The target is a Brix domain-containing protein from an unclassified Methanobrevibacter.

Target sequence: MLISTSRKPSQKTRKFCKNLAYATDSTSVNRGKMNMRELLLKTIEVDEYNLAVVNEIKGNPSRISFYSNKGELLLTILIGVTLAKEKSNIAPSKLKLVSEVKELDVLSEILDLDLVDKAEDNYILVSKSDDSVARIHFINKFGDKREFQINVKKILEVTND

Starting binder: QESLYEQIFELKDQAIRLAKNGGDYKEAIRLFEELLYALVSSSSSSSDGFDFDEDDFEDFKEEFRDDLEMVALIQ

The predicted pose of the binder on its target:
Amino acid sequence: MLISTSRKPSQKTRKFCKNLAYATDSTSVNRGKMNMRELLLKTIEVDEYNLAVVNEIKGNPSRISFYSNKGELLLTILIGVTLAKEKSNIAPSKLKLVSEVKELDVLSEILDLDLVDKAEDNYILVSKSDDSVARIHFINKFGDKREFQINVKKILEVTND
Amino acid sequence: QESLYEQIFELKDQAIRLAKNGGDYKEAIRLFEELLYALVSSSSSSSDGFDFDEDDFEDFKEEFRDDLEMVALIQ
Repeated sequence: MLISTSRKPSQKTRKFCKNLAYATDSTSVNRGKMNMRELLLKTIEVDEYNLAVVNEIKGNPSRISFYSNKGELLLTILIGVTLAKEKSNIAPSKLKLVSEVKELDVLSEILDLDLVDKAEDNYILVSKSDDSVARIHFINKFGDKREFQINVKKILEVTND
Repeated sequence: QESLYEQIFELKDQAIRLAKNGGDYKEAIRLFEELLYALVSSSSSSSDGFDFDEDDFEDFKEEFRDDLEMVALIQ
């Protein structure tokens, strides 16, 4: 997946994109002056099937929209984030998805992951939350939860017709 | 707070539908910006610690313009 942002992202949003890229074995690119067409072309150029664009409010990552490299909207989520202070993470091999929230199962397709009922290590956990729609955790190759988390506040329904 | 986000999303969806039906993307931008300003002005008296400023307004305008550009690319 290629990850980019709105223009002039805050330092927190830049760090979020780095955390997300490491956690999902994805590539983050600076938005610069690129428009959406140029972002899609960049996605194709680097042999990625999908593009994620992160928007912010008050310097905080607030929305992720996922697109195919043809520009089809696949998913939009409103988010809150907990960033990691970890300096480097080895990109996980054979990353899997364990999901308790059906509406987010599509993340397995967006990230090209195996959707499995359970895993011991190297997986993304989408769990139900009492105070939000879902919480996304990242479990490393040792079975430890990473500090990096995404709180899913809302799943925005989008019609592709 | 969450309600405000939902209301902004609804305004965006309405403006995008206008652009799709009429093909006037400049009018869709103008309408979204006017309605966003009106919505923010009416809700500024007691938001849940959410203080909407010019930077927030520009963030939502950029978000809408990117969304509208993606819609135009698919058509």

Every structure and outcome here is a computational prediction, and nothing has been measured in an assay.

## Round 1: E63R+M70F

Problem: Which is predicted to bind more tightly, E63R+M70F or the starting design?

Solution: The starting design, by far, so it remains the current lead. Binder Glu63 forms a salt bridge with target Arg63, while binder Met70 nestles among target Met36, Leu40, Tyr67 and Gly71. Charge repulsion or a poorly fitting ring could explain the loss, but the variant has no reliable pose to inspect.

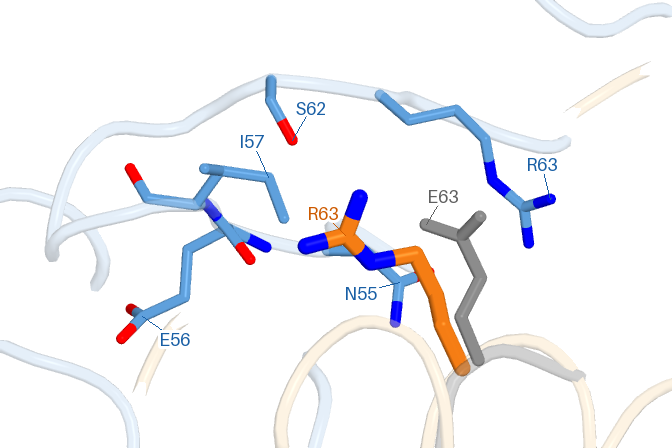
E63R, overlaid on the earlier pose near target Asn55 and Arg63, with the old side chain gray, the new one orange and target residues blue. Only one of the repeated predictions is pictured each time, with dashes for its possible hydrogen bonds; only those that persist from model to model count as bonds in the text.

## Round 2: F9L+D13H+I16R

Problem: Is F9L+D13H+I16R predicted to be beneficial, detrimental or neutral?

Solution: Detrimental. In the binder's first helix, Leu9 keeps phenylalanine's contact with target Leu156 and adds Leu78, while positions 13 and 16 make no lasting contact before or after. Elsewhere, binder Asp67 loses its salt bridge to target Arg63, which may contribute.

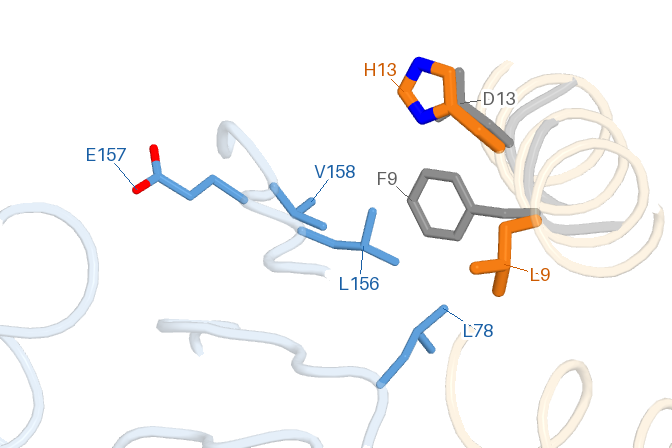
F9L and D13H, with target Leu78, Leu156 and Glu157.

## Round 3: E63W+E69I+M70Y

Problem: Does E63W+E69I+M70Y make the modelled association less stable?

Solution: Yes, much less stable, and the binder cannot be placed with confidence. The changes, all in its third helix, remove Glu63's charge, enlarge Met70 and replace Glu69, which hydrogen-bonds to the backbone of target Met36. Isoleucine's side chain cannot make that bond, though no single change can be blamed.

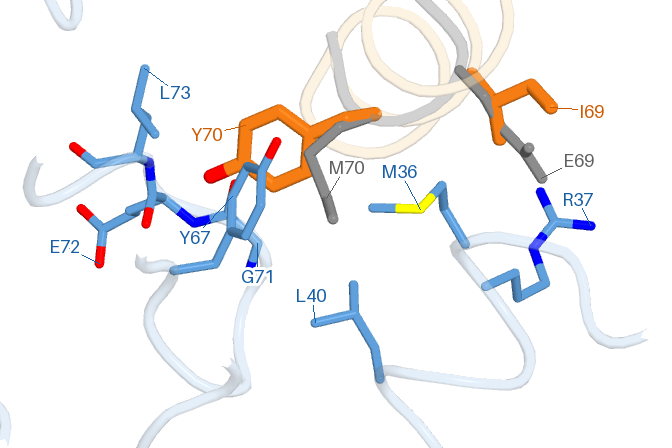
M70Y and E69I, overlaid on the earlier pose near target Met36, Leu40 and Tyr67.

## Round 4: F52L+E69D+M70P

Problem: Is F52L+E69D+M70P expected to bind at least as well as the current lead?

Solution: No, it falls far short, with no dependable pose. Binder Phe52, in a loop, only grazes target Lys58, so the third helix is the likelier problem. Aspartate shortens the reach toward target Met36, and proline both removes methionine's long nonpolar chain and tends to break helices.

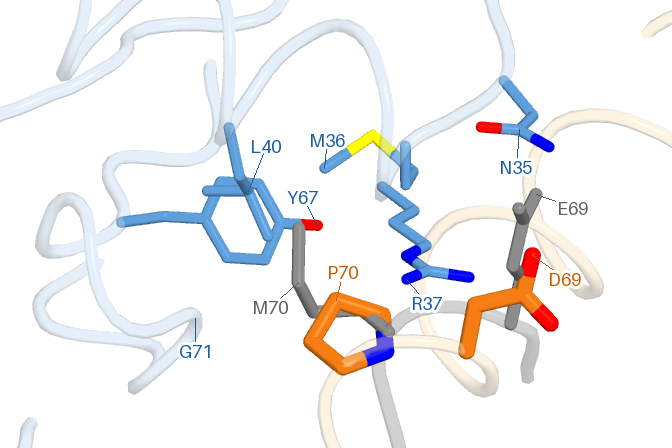
M70P and E69D, with target Asn35, Met36 and Leu40.

## Round 5: D51K+D53Q+E62Y

Problem: Is D51K+D53Q+E62Y predicted to bind more strongly?

Solution: No, it appears to bind far more weakly. The binder's loop residues Asp51 and Asp53 hold target Lys58 through a backbone hydrogen bond and a salt bridge, and binder Glu62 pairs with target Arg7. Afterward, Lys51 only brushes Lys58, and Gln53 and Tyr62 have no steady partner. These basic target residues probably want acids opposite them.

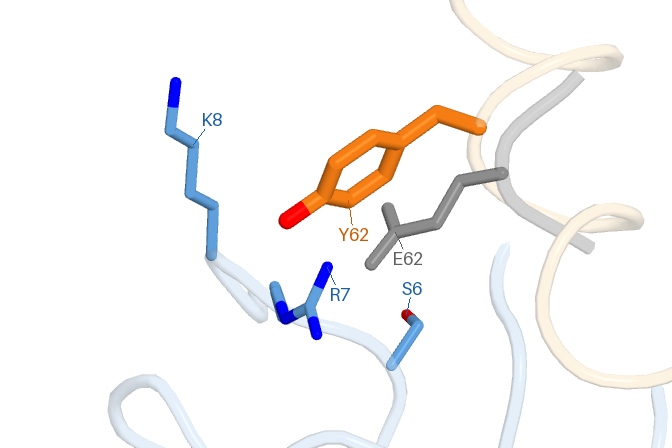
E62Y, with target Ser6, Arg7 and Lys8.

## Round 6: D53K+E62Q+L73W

Problem: What does D53K+E62Q+L73W do to the predicted interaction?

Solution: It loosens it greatly, leaving no trustworthy pose. The binder gives up the acids that pair with target Lys58 and Arg7. Its Leu73, which rests against Met36 and Arg37 on a target helix, also becomes much bulkier. Lost charge pairing and crowding are both plausible causes.

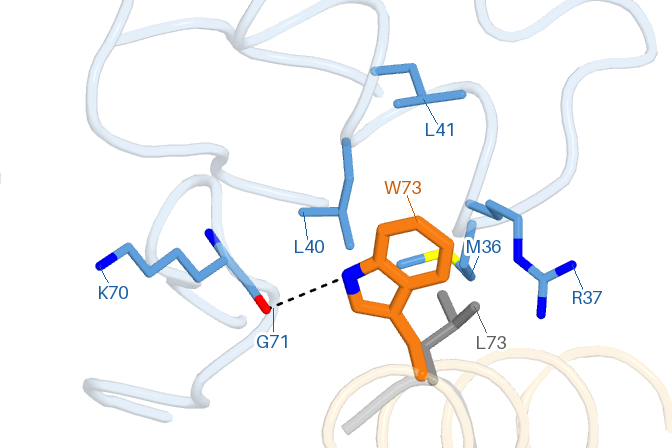
L73W, with target Met36, Arg37 and Leu40.

## Round 7: D56E+I74L

Problem: Which has the tighter predicted binding, D56E+I74L or the current lead?

Solution: The current lead, by a wide margin. Binder Glu56 touches target Ile57 and Lys58 but lacks aspartate's salt bridge to Lys58. Binder Leu74 keeps the contact with target Gly71 and adds Glu72, while binder Tyr5 leaves target Leu78. The lost bridge suggests that an acid's length can matter as well as its charge.

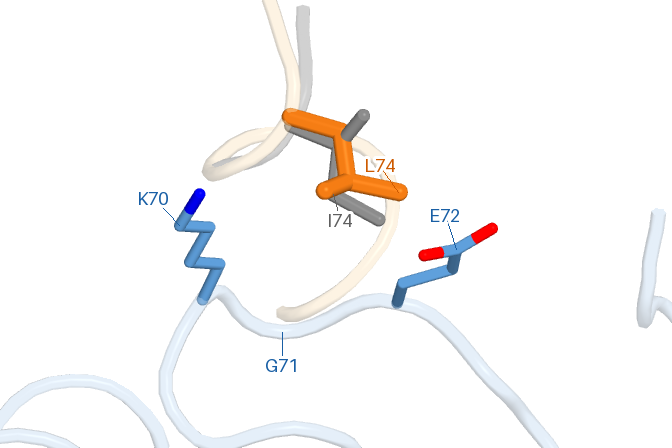
I74L, with target Lys70, Gly71 and Glu72.

## Round 8: F50R+D56N+D59S

Problem: Does the prediction make F50R+D56N+D59S beneficial, detrimental or neutral?

Solution: Strongly detrimental. Binder Ser59 replaces a like-charge encounter with target Glu56 with a hydrogen bond to its backbone, and position 50 stays out of steady contact. However, binder Asn56 trades the salt bridge with target Lys58 for a bond to its backbone, and binder Asp51 loses its own bond there. A poorer grip on Lys58 may outweigh the relieved repulsion.

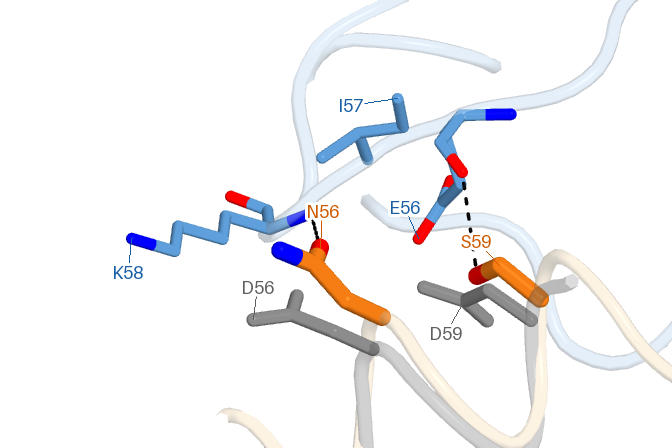
D56N and D59S, with target Glu56, Ile57 and Lys58.

## Round 9: E2F+F9L+D13H

Problem: Does E2F+F9L+D13H destabilize the predicted complex?

Solution: No, it becomes more stable, and this variant is the new current lead. The contacts offer little explanation: binder position 2 loses a faint touch on target Lys153, Leu9 still meets target Leu156, and His13 has no steady partner. F9L and D13H also appear in round 2, so the contrast points to adding E2F, omitting I16R, or both.

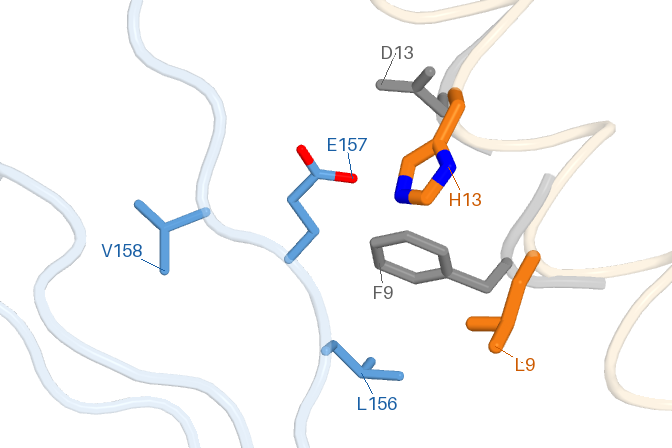
F9L and D13H, with target Leu156, Glu157 and Val158.

## Round 10: F50W+E63W+E69F

Problem: Does F50W+E63W+E69F at least match the current lead's predicted binding?

Solution: No, it falls short. Binder Phe50 now lies against target Ile57 and Lys58, and tryptophan keeps only Ile57. Binder Trp63 reaches target Leu156 and Phe69 spreads over target Asn35, Met36 and Arg37, but the hydrogen bond to Met36 disappears. So do the salt bridges from binder positions 63 and 67 to target Arg63. The extra packing seems a poor exchange for these polar links.

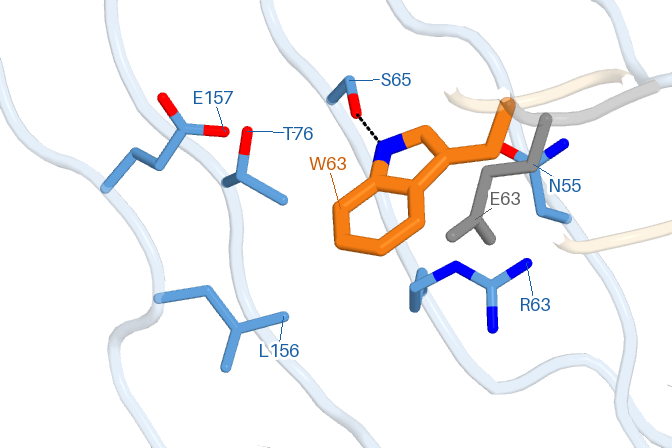
E63W, with target Asn55, Arg63 and Leu156.

## Round 11: E10I+K12L+I74S

Problem: Is stronger binding predicted for E10I+K12L+I74S?

Solution: Yes, and it becomes the current lead. Binder Glu10 has no steady contact, whereas Ile10 settles against Leu78 and Lys154 on the target's strands. Binder Leu12 removes a positive charge near target Arg63, and Ser74 still touches target Gly71. Binder Phe2 also finds target Lys154, while Glu6 switches its salt bridge from Lys154 to Lys153. New nonpolar packing and reduced repulsion could both help.

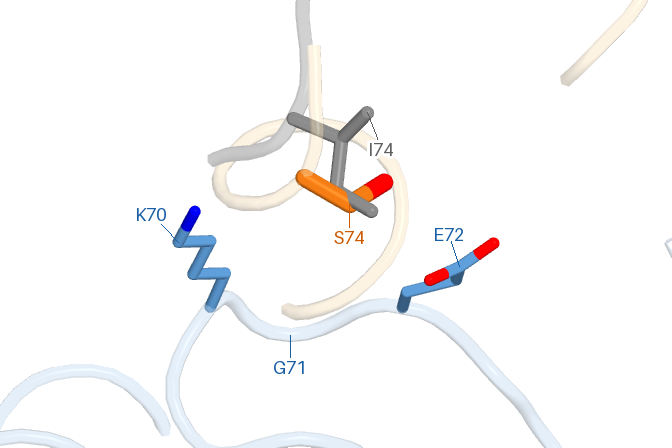
I74S, with target Lys70, Gly71 and Glu72.

## Round 12: H13E+D51S+E62S

Problem: How does H13E+D51S+E62S affect the modelled interaction?

Solution: It loosens it sharply. In the current lead, binder His13 packs against and hydrogen-bonds to target Leu156 and Glu157. Glutamate hardly reaches that loop, perhaps repelled by Glu157. Binder Ser51 and Ser62 likewise only skim target Lys58 and Arg7, losing a backbone hydrogen bond and a salt bridge, respectively.

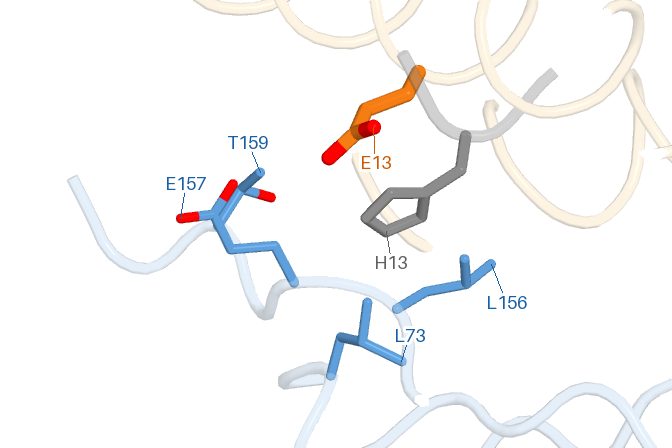
H13E, with target Leu156, Glu157 and Thr159.

## Round 13: Y5F+S45G+D67E

Problem: Which should bind more tightly in the model, Y5F+S45G+D67E or the current lead?

Solution: The current lead, by a long way, and the contacts do not show why. Binder Phe5 sits on target Ile57 and Lys58 as tyrosine does. Binder Glu67 keeps the salt bridge to target Arg63 and adds a hydrogen bond to target Tyr67. Position 45 makes no steady contact, although glycine could destabilize the binder's second helix.

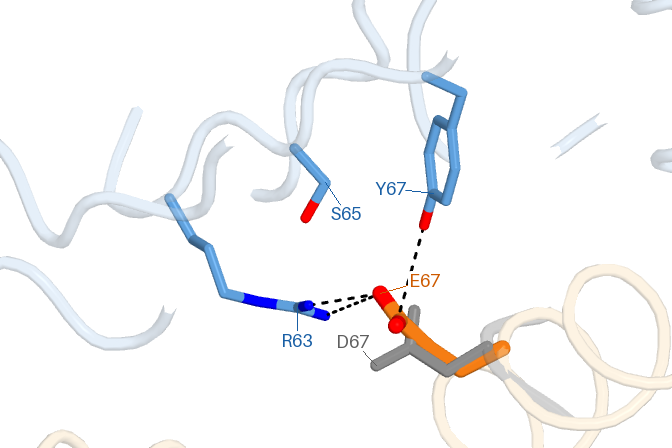
D67E, with target Arg63, Ser65 and Tyr67.

## Round 14: S3N+S44A

Problem: Which predicted label fits S3N+S44A: beneficial, detrimental or neutral?

Solution: Beneficial, and both changes carry forward. Neither binder position steadily touches the target before or after, so contacts cannot account for the gain. Alanine favors helices more than serine does and may steady the second helix, but its effect is not separated from that of Asn3 near the N terminus.

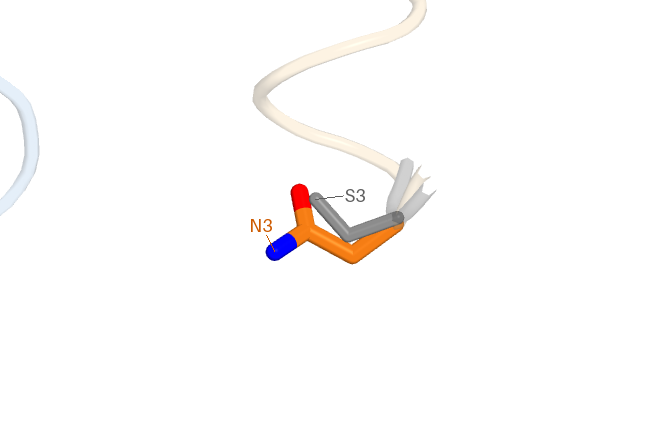
S3N, with no target residue close enough to draw.

## Round 15: I10L+E62Q+E63D

Problem: Does I10L+E62Q+E63D lower the predicted stability of the complex?

Solution: Yes, greatly. Binder Leu10 keeps target Lys154 but loses Leu78. Binder Gln62 still touches target Arg7 without the salt bridge, and the shorter Asp63 hydrogen-bonds to target Asn55 but no longer pairs with target Arg63. Binder Asp53 and Asp66 also lose bridges to target Lys58 and Arg7. Similar side chains appear to be poor substitutes when they drop specific contacts.

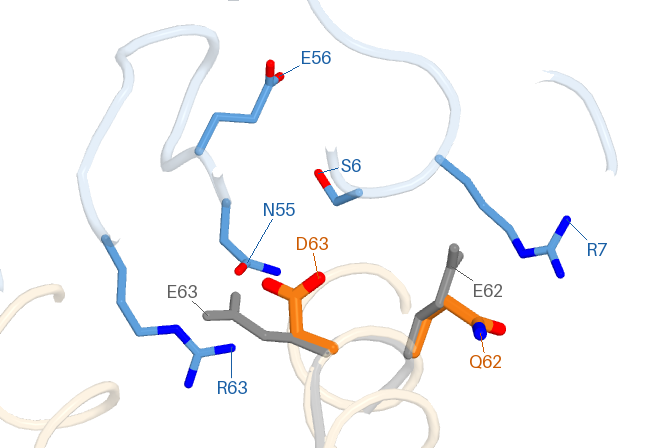
E63D and E62Q, with target Arg7, Asn55 and Arg63.

## Round 16: L12A+D53S+S74D

Problem: Is L12A+D53S+S74D predicted to equal or surpass the current lead?

Solution: No, it binds less well in the model. Binder Ala12 gives up a slight touch on target Arg63, Ser53 loses the salt bridge to target Lys58, and Asp74 leaves target Gly71. The lost bridge is a plausible contributor, consistent with the other variants that replace Asp53.

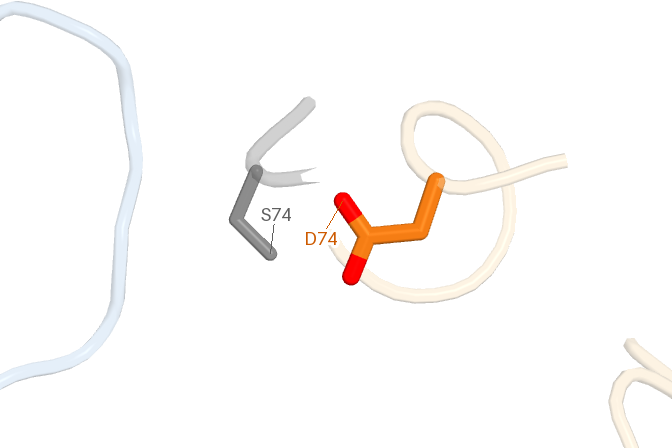
S74D, with the old binder overlaid on the new pose and no target residue close enough to draw.

## What this target wants

The best design comes from round 14 and carries E2F+S3N+F9L+E10I+K12L+D13H+S44A+I74S. It is predicted to bind far better than the start, with a confidently modelled interface.

Final binder: QFNLYEQILILLHQAIRLAKNGGDYKEAIRLFEELLYALVSSSASSSDGFDFDEDDFEDFKEEFRDDLEMVALSQ

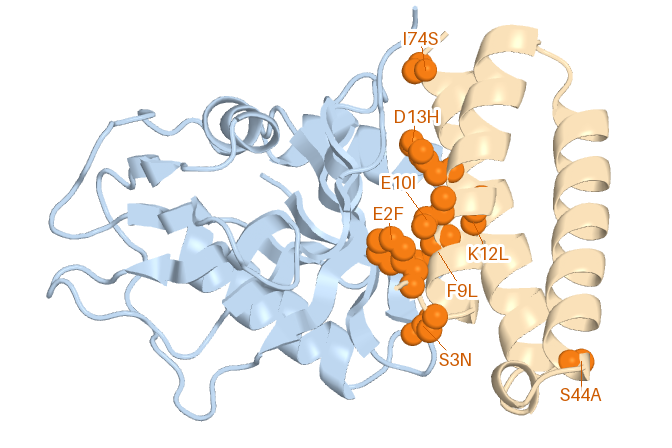
The final complex, with the target pale blue, the binder pale orange and changed side chains as orange spheres.

The predictions favor acids facing the target's basic residues: binder Asp51, Asp53 and Asp56 at Lys58, Glu62 and Asp66 at Arg7, and Glu63 and Asp67 at Arg63. They also favor nonpolar side chains at binder Met70 and Leu73, against target Met36 and Leu40.

Along the binder's first helix, the favored design places Tyr5, Leu9 and Ile10 over target Ile57 and Leu78, uncharged Leu12 near target Arg63, and hydrogen-bonding His13 beside target Glu157.

The predictions argue against neutralizing, reversing or resizing the paired acids, putting aromatic rings or proline at binder position 70, and placing glycine in the second helix. Since every round combines changes, these preferences are inferences about individual positions.